# Reshaping a minibinder against MTERF2

A methionine sits on a helix of this target, its flexible, oily side chain close to aromatic rings, acidic residues and a neighbouring loop. The protein is transcription termination factor MTERF2, chloroplastic-like, from Lamiales, and the sequence may be just one domain of it.

Target: MGVCRSSKMFIHAVRVVSSMSDQNLEIKLKLFRDLGFSEYEILEMFRKTPPVFAVSERKLKKVMEVLLATGKYDVSCIFNSPTSFICSVENKLKPRIQVLSILESRNLIEKWPSLATITRMTEISFFEKFVYPFLNEVGEVYMVNNTITAKRSRKLKDRIKKEP

Starting binder: MESVEELKRDAFLMFAILLNMAENSDSDDEEFYEEIEELLNMLKDIIKLVKQYESASPEEREELEREIRERMERFREAYREFQRRFGR

Computed backbone of the complex, before any changes:
């Protein structure tokens, strides 16, 4: 069904489903090519996870940068877990990657979990598996890197600033 | 009487529980998230004191231990009040 599709037919199908103009769709497709995805991979990501195509250029680039910099997740891993582009970089990806990096450097894990695993785990599951057994090594980093969104904490900071 | 090591483990566990609660909530109540953030900050302060305790001389440790216990008690009271207010 989707193995030997014409690029023109696929582009038209994506446009119909996404409600994007021809120009905006072509810009987005070029962006994914520039990020390192093959034509096949772009087609499959749209078919399996269409919301990824609504993610901003800035967010796509940041997720790619953070994941590729680990040396543990390549373009193929990201293709297989495209919901990674929807995850919070600051609240999920970076904190979990930093914990795993420390654990590896201390020889406390032999290999990194799959990208799908670190994006799907609940916070408590990640804590129980990777943080709690190693509190002396990663406990402080875990606390420093995990914050409630800046939007919600801003109102508290404004009240504190009015006090003496 | 709980040891400083037990208080440390409890503080980290409570941090993860509160963070998980905030992540999984669909509440529109900004006060709910602000209270969780205040509770998380109390726990961060406790862990800073635990770190000082771990590197301190025996005499400095006695004072730090008292402070850690007092702050953990204040946290537990604040958490119980949070649970009453938000029913979680």
């Amino acid at each position: 069904m989707g193995v030997c599709r014409s690029s023109k037919m696929f582009i038209h199908a994506v446009r119909v489903v996404s409600s994007m103009s021809d120009q905006n769709l072509e810009i987005k497709l070029k962006l994914f090519r520039d990020l390192g995805f093959s034509e096949y991979e772009i087609l499959e990501m749209f078919r399996k996870t269409p919301p990824v195509f609504a993610v901003s250029e800035r967010k796509l680039k940041k997720v790619m940068e953070v994941l590729l910099a680990t040396g543990k997740y390549d373009v193929s891993c990201i293709f297989n877990s495209p919901t990674s582009f929807i995850c919070s970089v600051e609240n999920k990806l970076k904190p979990r990657i930093q914990v795993l990096s420390i654990l590896e450097s201390r020889n406390l894990i032999e290999k990194w979990p799959s990208l799908a695993t670190i994006t799907r785990m609940t916070e408590i599951s990640f804590f129980e598996k990777f943080v709690y057994p190693f509190l002396n090594e990663v406990g402080e980093v875990y606390m420093v890197n995990n914050t409630i969104t800046a939007k919600r904490s801003r109102k508290l900071k404004d009240r504190i600033k009015k006090e003496p | 009487m709980e040891s400083v090591e037990e208080l440390k483990r409890d503080a980290f566990l409570m941090f993860a529980i509160l963070l998980n609660m905030a992540e999984n909530s669909d509440s529109d109540d900004e006060e709910f998230y602000e209270e969780i953030e205040e509770l998380l900050n109390m726990l961060k302060d406790i862990i800073k004191l635990v770190k000082q305790y771990e590197s301190a001389s025996p005499e400095e440790r006695e004072e730090l231990e008292r402070e850690i216990r007092e702050r953990m008690e204040r946290f537990r009271e604040a958490y119980r009040e949070f649970q009453r207010r938000f029913g979680r």

Every structure and binding effect here is predicted by computation, not measured. Each variant is made from the running best and compared with it. Mutations are always in the 88-residue binder, and any residue numbered above 88 belongs to the target.

## L19→A/E30→P

Problem: L19, in the binder's first helix, rests against target E123 and N146, while E30, in the second, touches target K155. What do alanine and proline do here?

Solution: The pair is predicted to be harmless, and the starting design remains the running best. A19 only grazes N146, and P30 has no lasting contact. The binder shifts, losing some packing on target Y142, M143 and I148 but gaining contacts that include a salt bridge from its E37 to R154. These changes may offset one another.

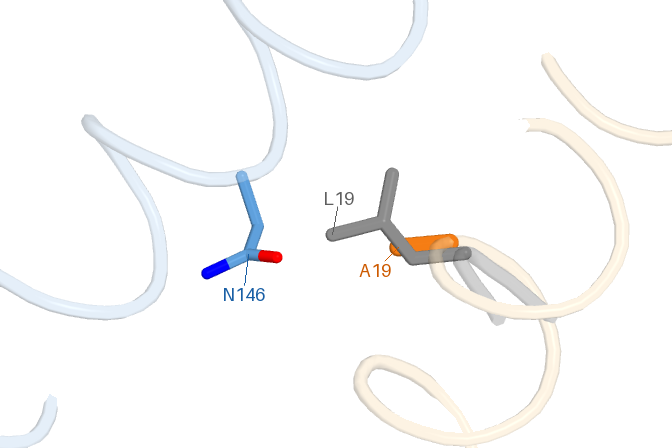
L19→A near target N146, with the old binder laid onto the new pose, the old side chain gray, the new one orange and target residues blue. Each close-up shows one of several predicted models, with close polar atoms joined by dashes; the description keeps to bonds found in a majority of the models.

## S27→A

Problem: S27 lies in a binder loop and makes no stable contact with the target. Does removing its hydroxyl matter?

Solution: Predicted binding is essentially unchanged, so serine stays. Alanine also stays clear of the target, which probably explains the indifference.

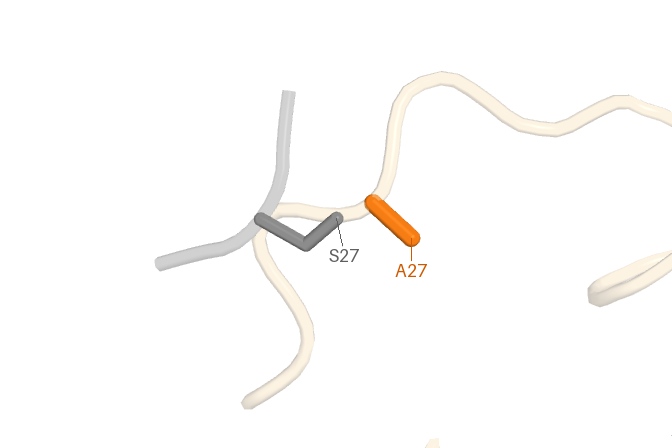
S27→A, with no target residue near enough to be drawn.

## K8→V/L40→F

Problem: K8, in the first helix, hydrogen-bonds to target N136, and L40, in the second, leans on I148. How do valine and phenylalanine fare?

Solution: Together they are predicted to be very damaging and are dropped. The binder finds no reliable placement. Valine cannot make lysine's side-chain hydrogen bond, and phenylalanine may crowd the target loop, but either mutation could be responsible.

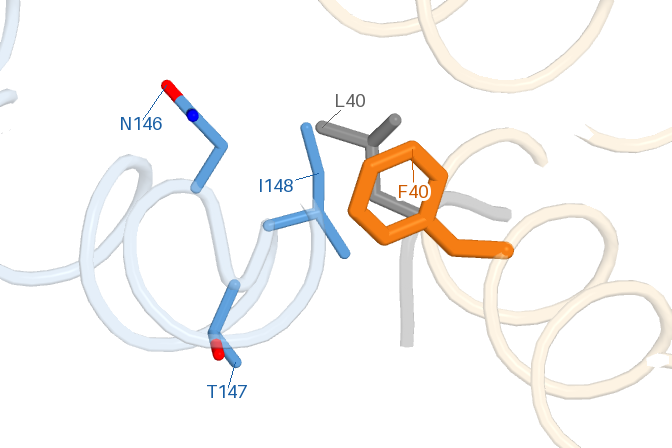
L40→F beside target N146, T147 and I148.

## A11→Q

Problem: A11, in the first helix, just brushes target M143. What happens with a longer, polar side chain?

Solution: Glutamine is expected to hurt badly, and alanine is retained. The model cannot dock this variant with confidence. Space may be tight here, though alanine's faint contact does not explain the loss.

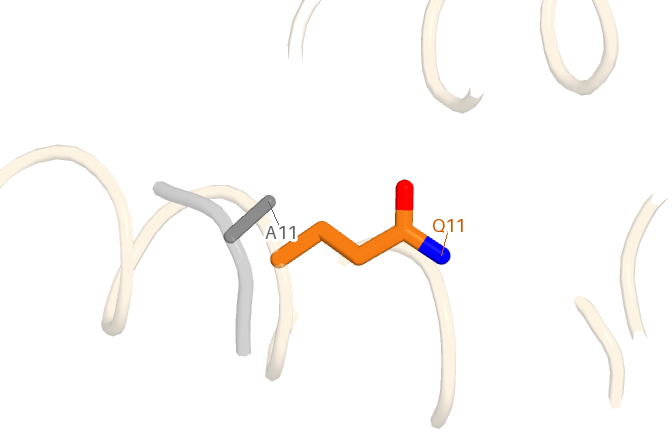
A11→Q, with no target residue within drawing range.

## N20→E/E23→D

Problem: In the first helix, N20 touches target E123 and I124 and hydrogen-bonds to the backbone of E123. E23 sits near E123's matching negative charge. What follows from a new acid at 20 and a shorter one at 23?

Solution: The pair is predicted to strengthen binding and becomes the running best. E20 hydrogen-bonds to the backbones of both E123 and I124, while D23 still faces a like charge. A carboxylate is a good acceptor for the exposed NH groups where a helix begins, a plausible source of the gain, although the two mutations are not tested separately.

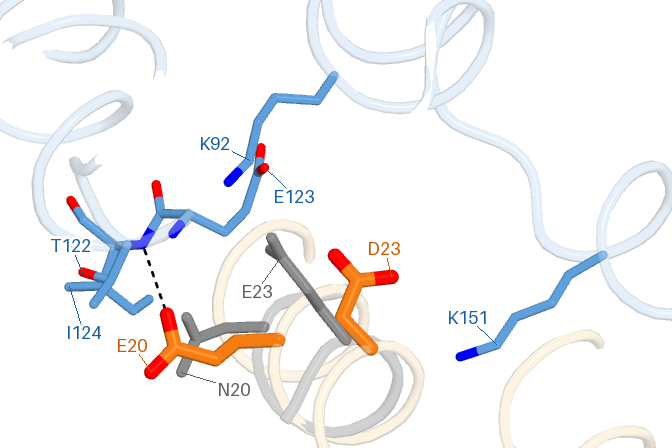
N20→E/E23→D among target K92, T122, E123, I124 and K151.

## L19→A

Problem: In this running best, L19 lies against target Y142 and N146. What does alanine do on its own?

Solution: It is predicted to weaken binding sharply, so leucine stays. No dependable pose emerges. Leucine probably fills space that a methyl group cannot. The earlier tolerance of alanine came with P30, different residues at 20 and 23 and a shifted pose, so the cost appears to depend on context.

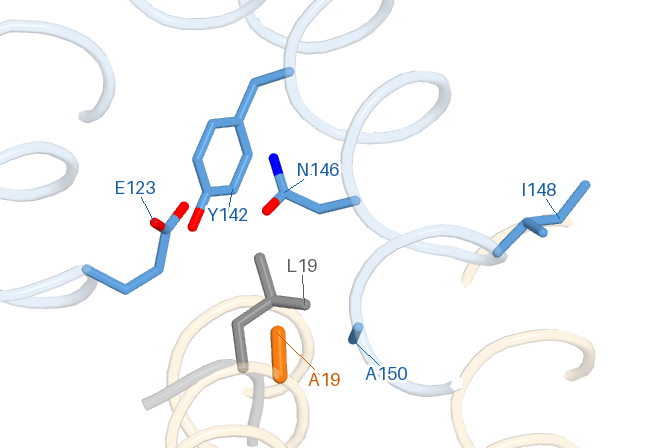
L19→A with target E123, Y142, N146, I148 and A150.

## K51→R

Problem: K51, in the second helix, forms a salt bridge with target E140. How does arginine compare?

Solution: The swap is predicted to be tolerated, with no clear gain, and is not kept. R51 preserves the bridge and also packs against E140. Either positive side chain seems to serve.

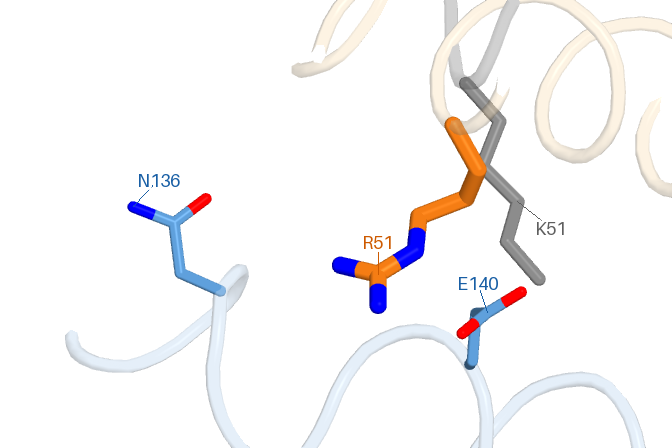
K51→R near target N136 and E140.

## L40→Q

Problem: L40 makes a nonpolar contact with target I148. What if it becomes glutamine?

Solution: This variant is superior by the score and takes over as the running best. Q40 hydrogen-bonds to the backbone of I148. The pose shifts, bringing binder F15 against N146 and binder D23 against E123. The target loop evidently offers a polar backbone partner, which an amide can satisfy and leucine cannot.

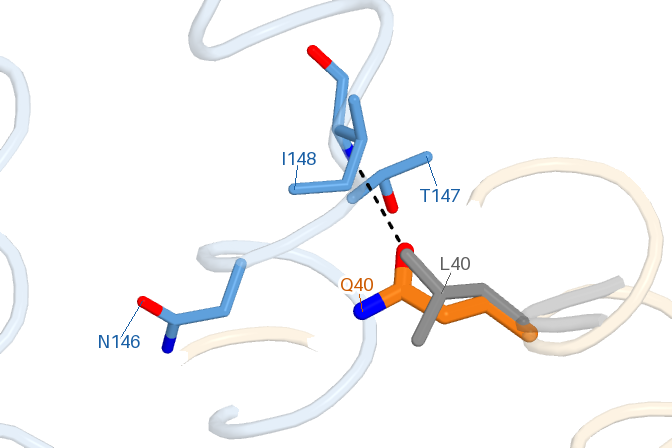
L40→Q alongside target N146, T147 and I148.

## L13→M/K51→R

Problem: L13, in the first helix, rests on target F127, and K51 pairs with E140. What comes of methionine and arginine together?

Solution: They are predicted to make little difference, and neither is adopted. M13 keeps F127 and also reaches Y132, while R51 maintains the salt bridge. Both mutations preserve the original chemistry, and the added contact appears to be worth little.

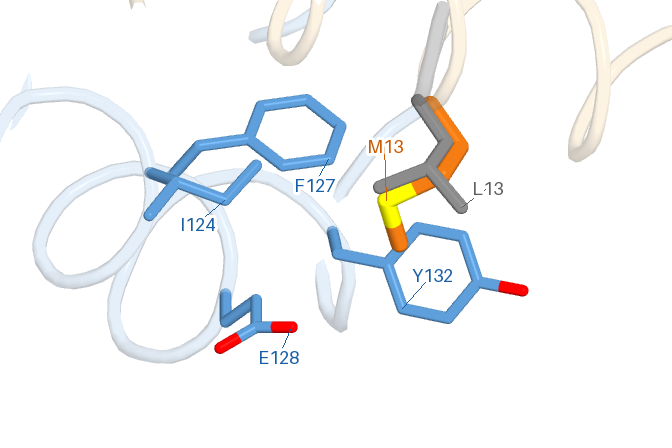
L13→M with target I124, F127, E128 and Y132.

## F12→R/E30→D

Problem: F12, in the first helix, nestles among target F127, L135, G139 and M143. E30 now has no persistent target contact. How do arginine and aspartate fare?

Solution: Binding is predicted to weaken greatly, and the variant is discarded. Its position on the target becomes uncertain. The likelier cause is a charge placed in a nonpolar pocket, though D30 cannot be excluded.

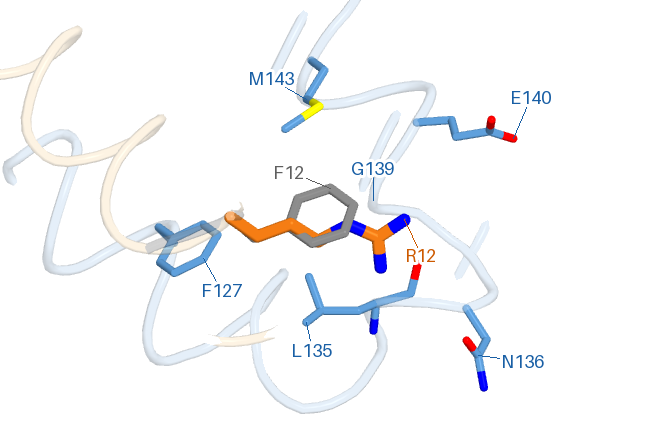
F12→R, laid onto the earlier design's pose, with target F127, L135, N136, G139, E140 and M143.

## F12→Y/Y33→E

Problem: F12 occupies that pocket, and Y33, in the second helix, lies against target R152. What do tyrosine at 12 and glutamate at 33 change?

Solution: The combination is predicted to be harmless but no improvement, so the running best stands. Y12 keeps all of phenylalanine's partners, suggesting that the pocket accepts either ring. E33 hardly reaches I148 or R152, but binder E37 gains a salt bridge to R152, and binder F15 and K44 meet T147.

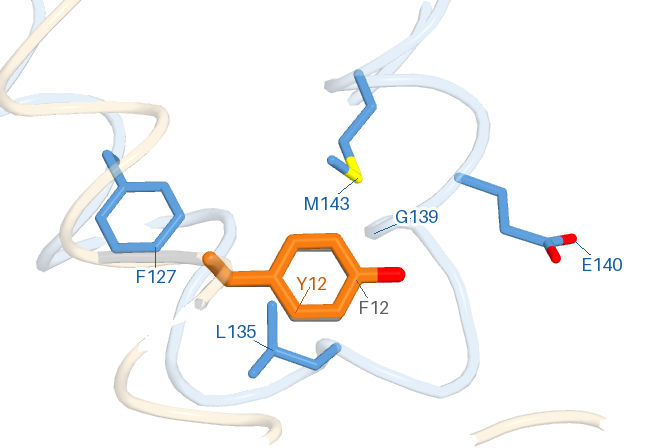
F12→Y among target F127, L135, G139, E140 and M143.

## F15→D/E30→P

Problem: F15, in the first helix, covers target Y142, M143 and N146, while E30 has no regular partner. What is the effect of aspartate and proline?

Solution: The variant is far inferior by the score and is set aside. D15 retains only M143, and P30 stays unengaged. Binder A16 loses Y142, and binder D23 trades its packing on E123 for a salt bridge to K151. Since P30 appeared in a tolerated variant earlier, suspicion falls mainly on replacing a broad ring with a small acid.

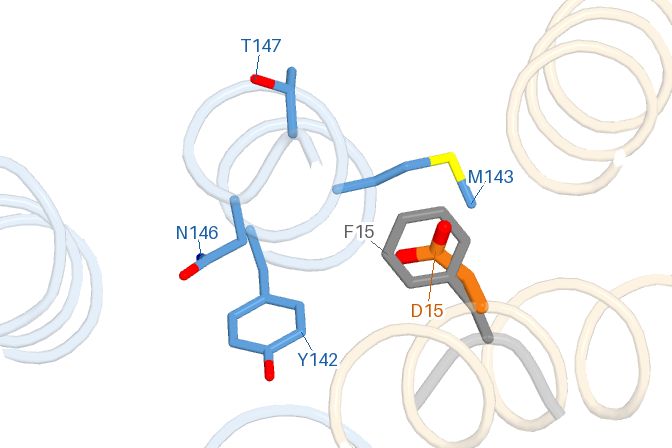
F15→D beside target Y142, M143, N146 and T147.

## F12→K/Q40→M

Problem: F12 fills the pocket between target F127 and M143, and Q40 bonds to the backbone of I148. What happens with lysine and methionine?

Solution: The pair is predicted to be severely harmful and is not carried forward. No convincing complex is modelled. Lysine would bring charge into the oily pocket, and methionine lacks glutamine's amide, so both may contribute.

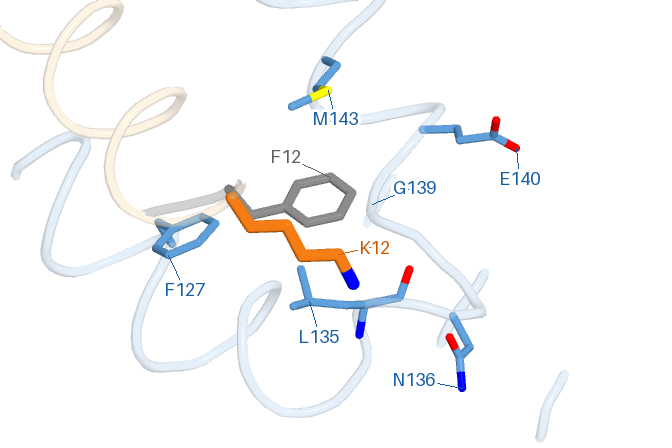
F12→K, laid onto the earlier design's pose, with target F127, L135, N136, G139, E140 and M143.

## Y33→D

Problem: Y33 leans on target R152. How does a short acid compare?

Solution: Aspartate is expected neither to help nor to hurt, and tyrosine remains. D33 touches I148 instead of pairing with R152. As with glutamate here, losing the ring seems to cost little.

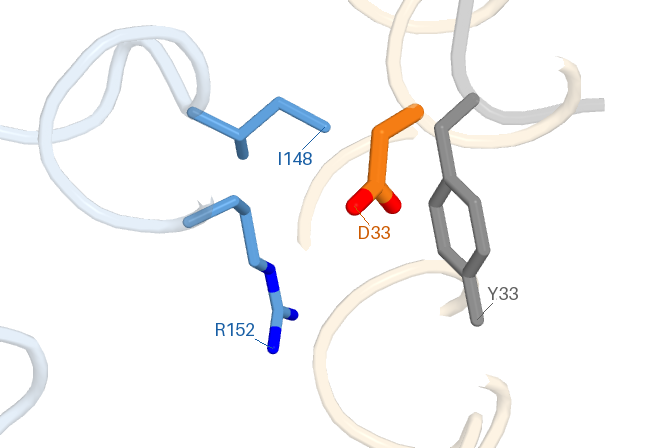
Y33→D near target I148 and R152.

## E37→R

Problem: E37, in the second helix, touches and hydrogen-bonds to target T149. What does reversing its charge do?

Solution: Arginine is predicted to be advantageous, and this variant becomes the running best. R37 settles against I148, while the T149 bond and binder A16's contact with Y142 disappear. Arginine's long hydrocarbon stem may suit the isoleucine, but the contacts do not fully account for the gain.

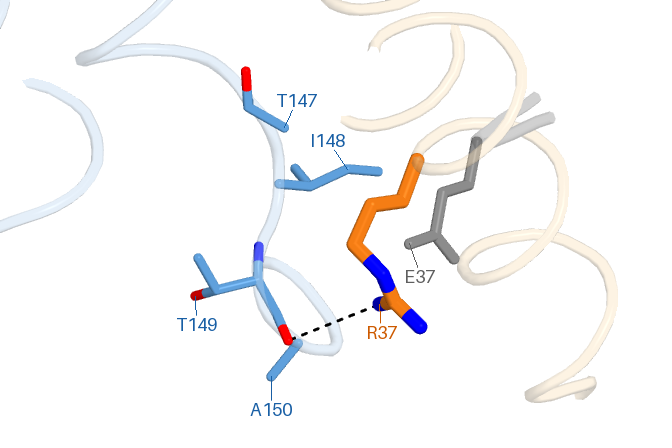
E37→R with target T147, I148, T149 and A150.

## E20→K

Problem: E20 touches target E123 and I124 and hydrogen-bonds to both backbones. What does lysine do in its place?

Solution: It is expected to hurt considerably, so glutamate stays. K20 touches only I124, the backbone bonds vanish, and binder D23 no longer packs on E123. Although E123 is acidic, this spot seems to need a hydrogen-bond acceptor, which asparagine and glutamate supply and lysine does not.

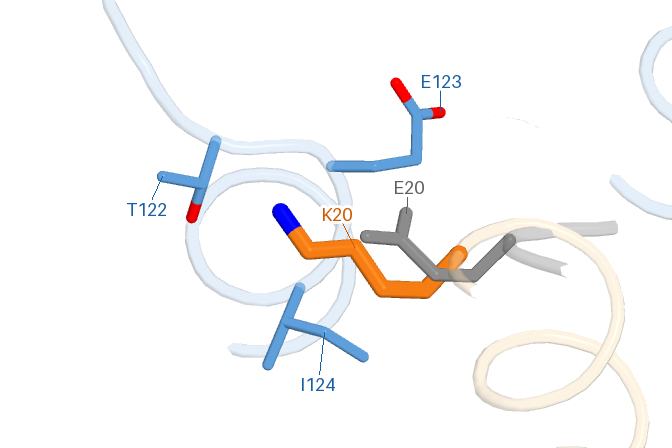
E20→K beside target T122, E123 and I124.

## The resulting design

The overall best carries N20→E/E23→D/E37→R/L40→Q. It is far superior to the start by the score, and its interface is predicted with confidence.

Final binder: MESVEELKRDAFLMFAILLEMADNSDSDDEEFYEEIRELQNMLKDIIKLVKQYESASPEEREELEREIRERMERFREAYREFQRRFGR

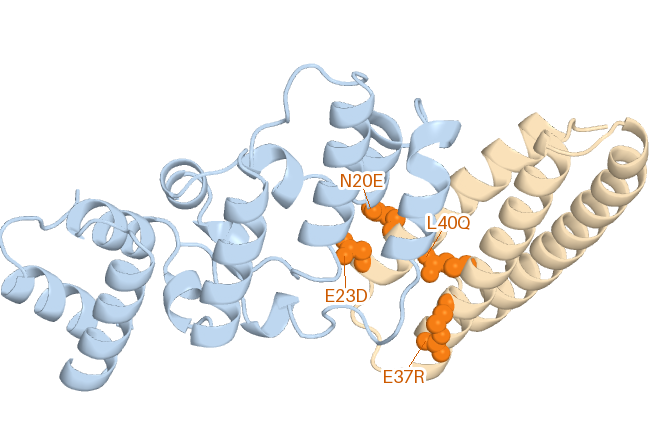
The whole final complex, with the target pale blue, the binder pale orange and side chains that differ from the start as orange spheres.

## What this target wants

The predictions favor a nonpolar face on the binder's first helix. It has an aromatic ring at 12 for the pocket of target F127, L135, G139 and M143, phenylalanine at 15 over Y142 and M143, and leucine at 19 against N146. Leucine or methionine serves at 13.

Around that face, they favor polar side chains that meet the target's backbone: glutamate at 20 for E123 and I124, accompanied by aspartate at 23, and glutamine at 40 for N146 and I148. Arginine at 37 also rests on I148. Either lysine or arginine at 51 pairs with E140, and positions 27 and 33 accept the replacements tried.

The predictions argue against lysine at 20, glutamine at 11 and, in the improved background, alanine at 19. On the less certain evidence of paired mutations, they also discourage charge at 12 or 15 and the combination K8→V/L40→F.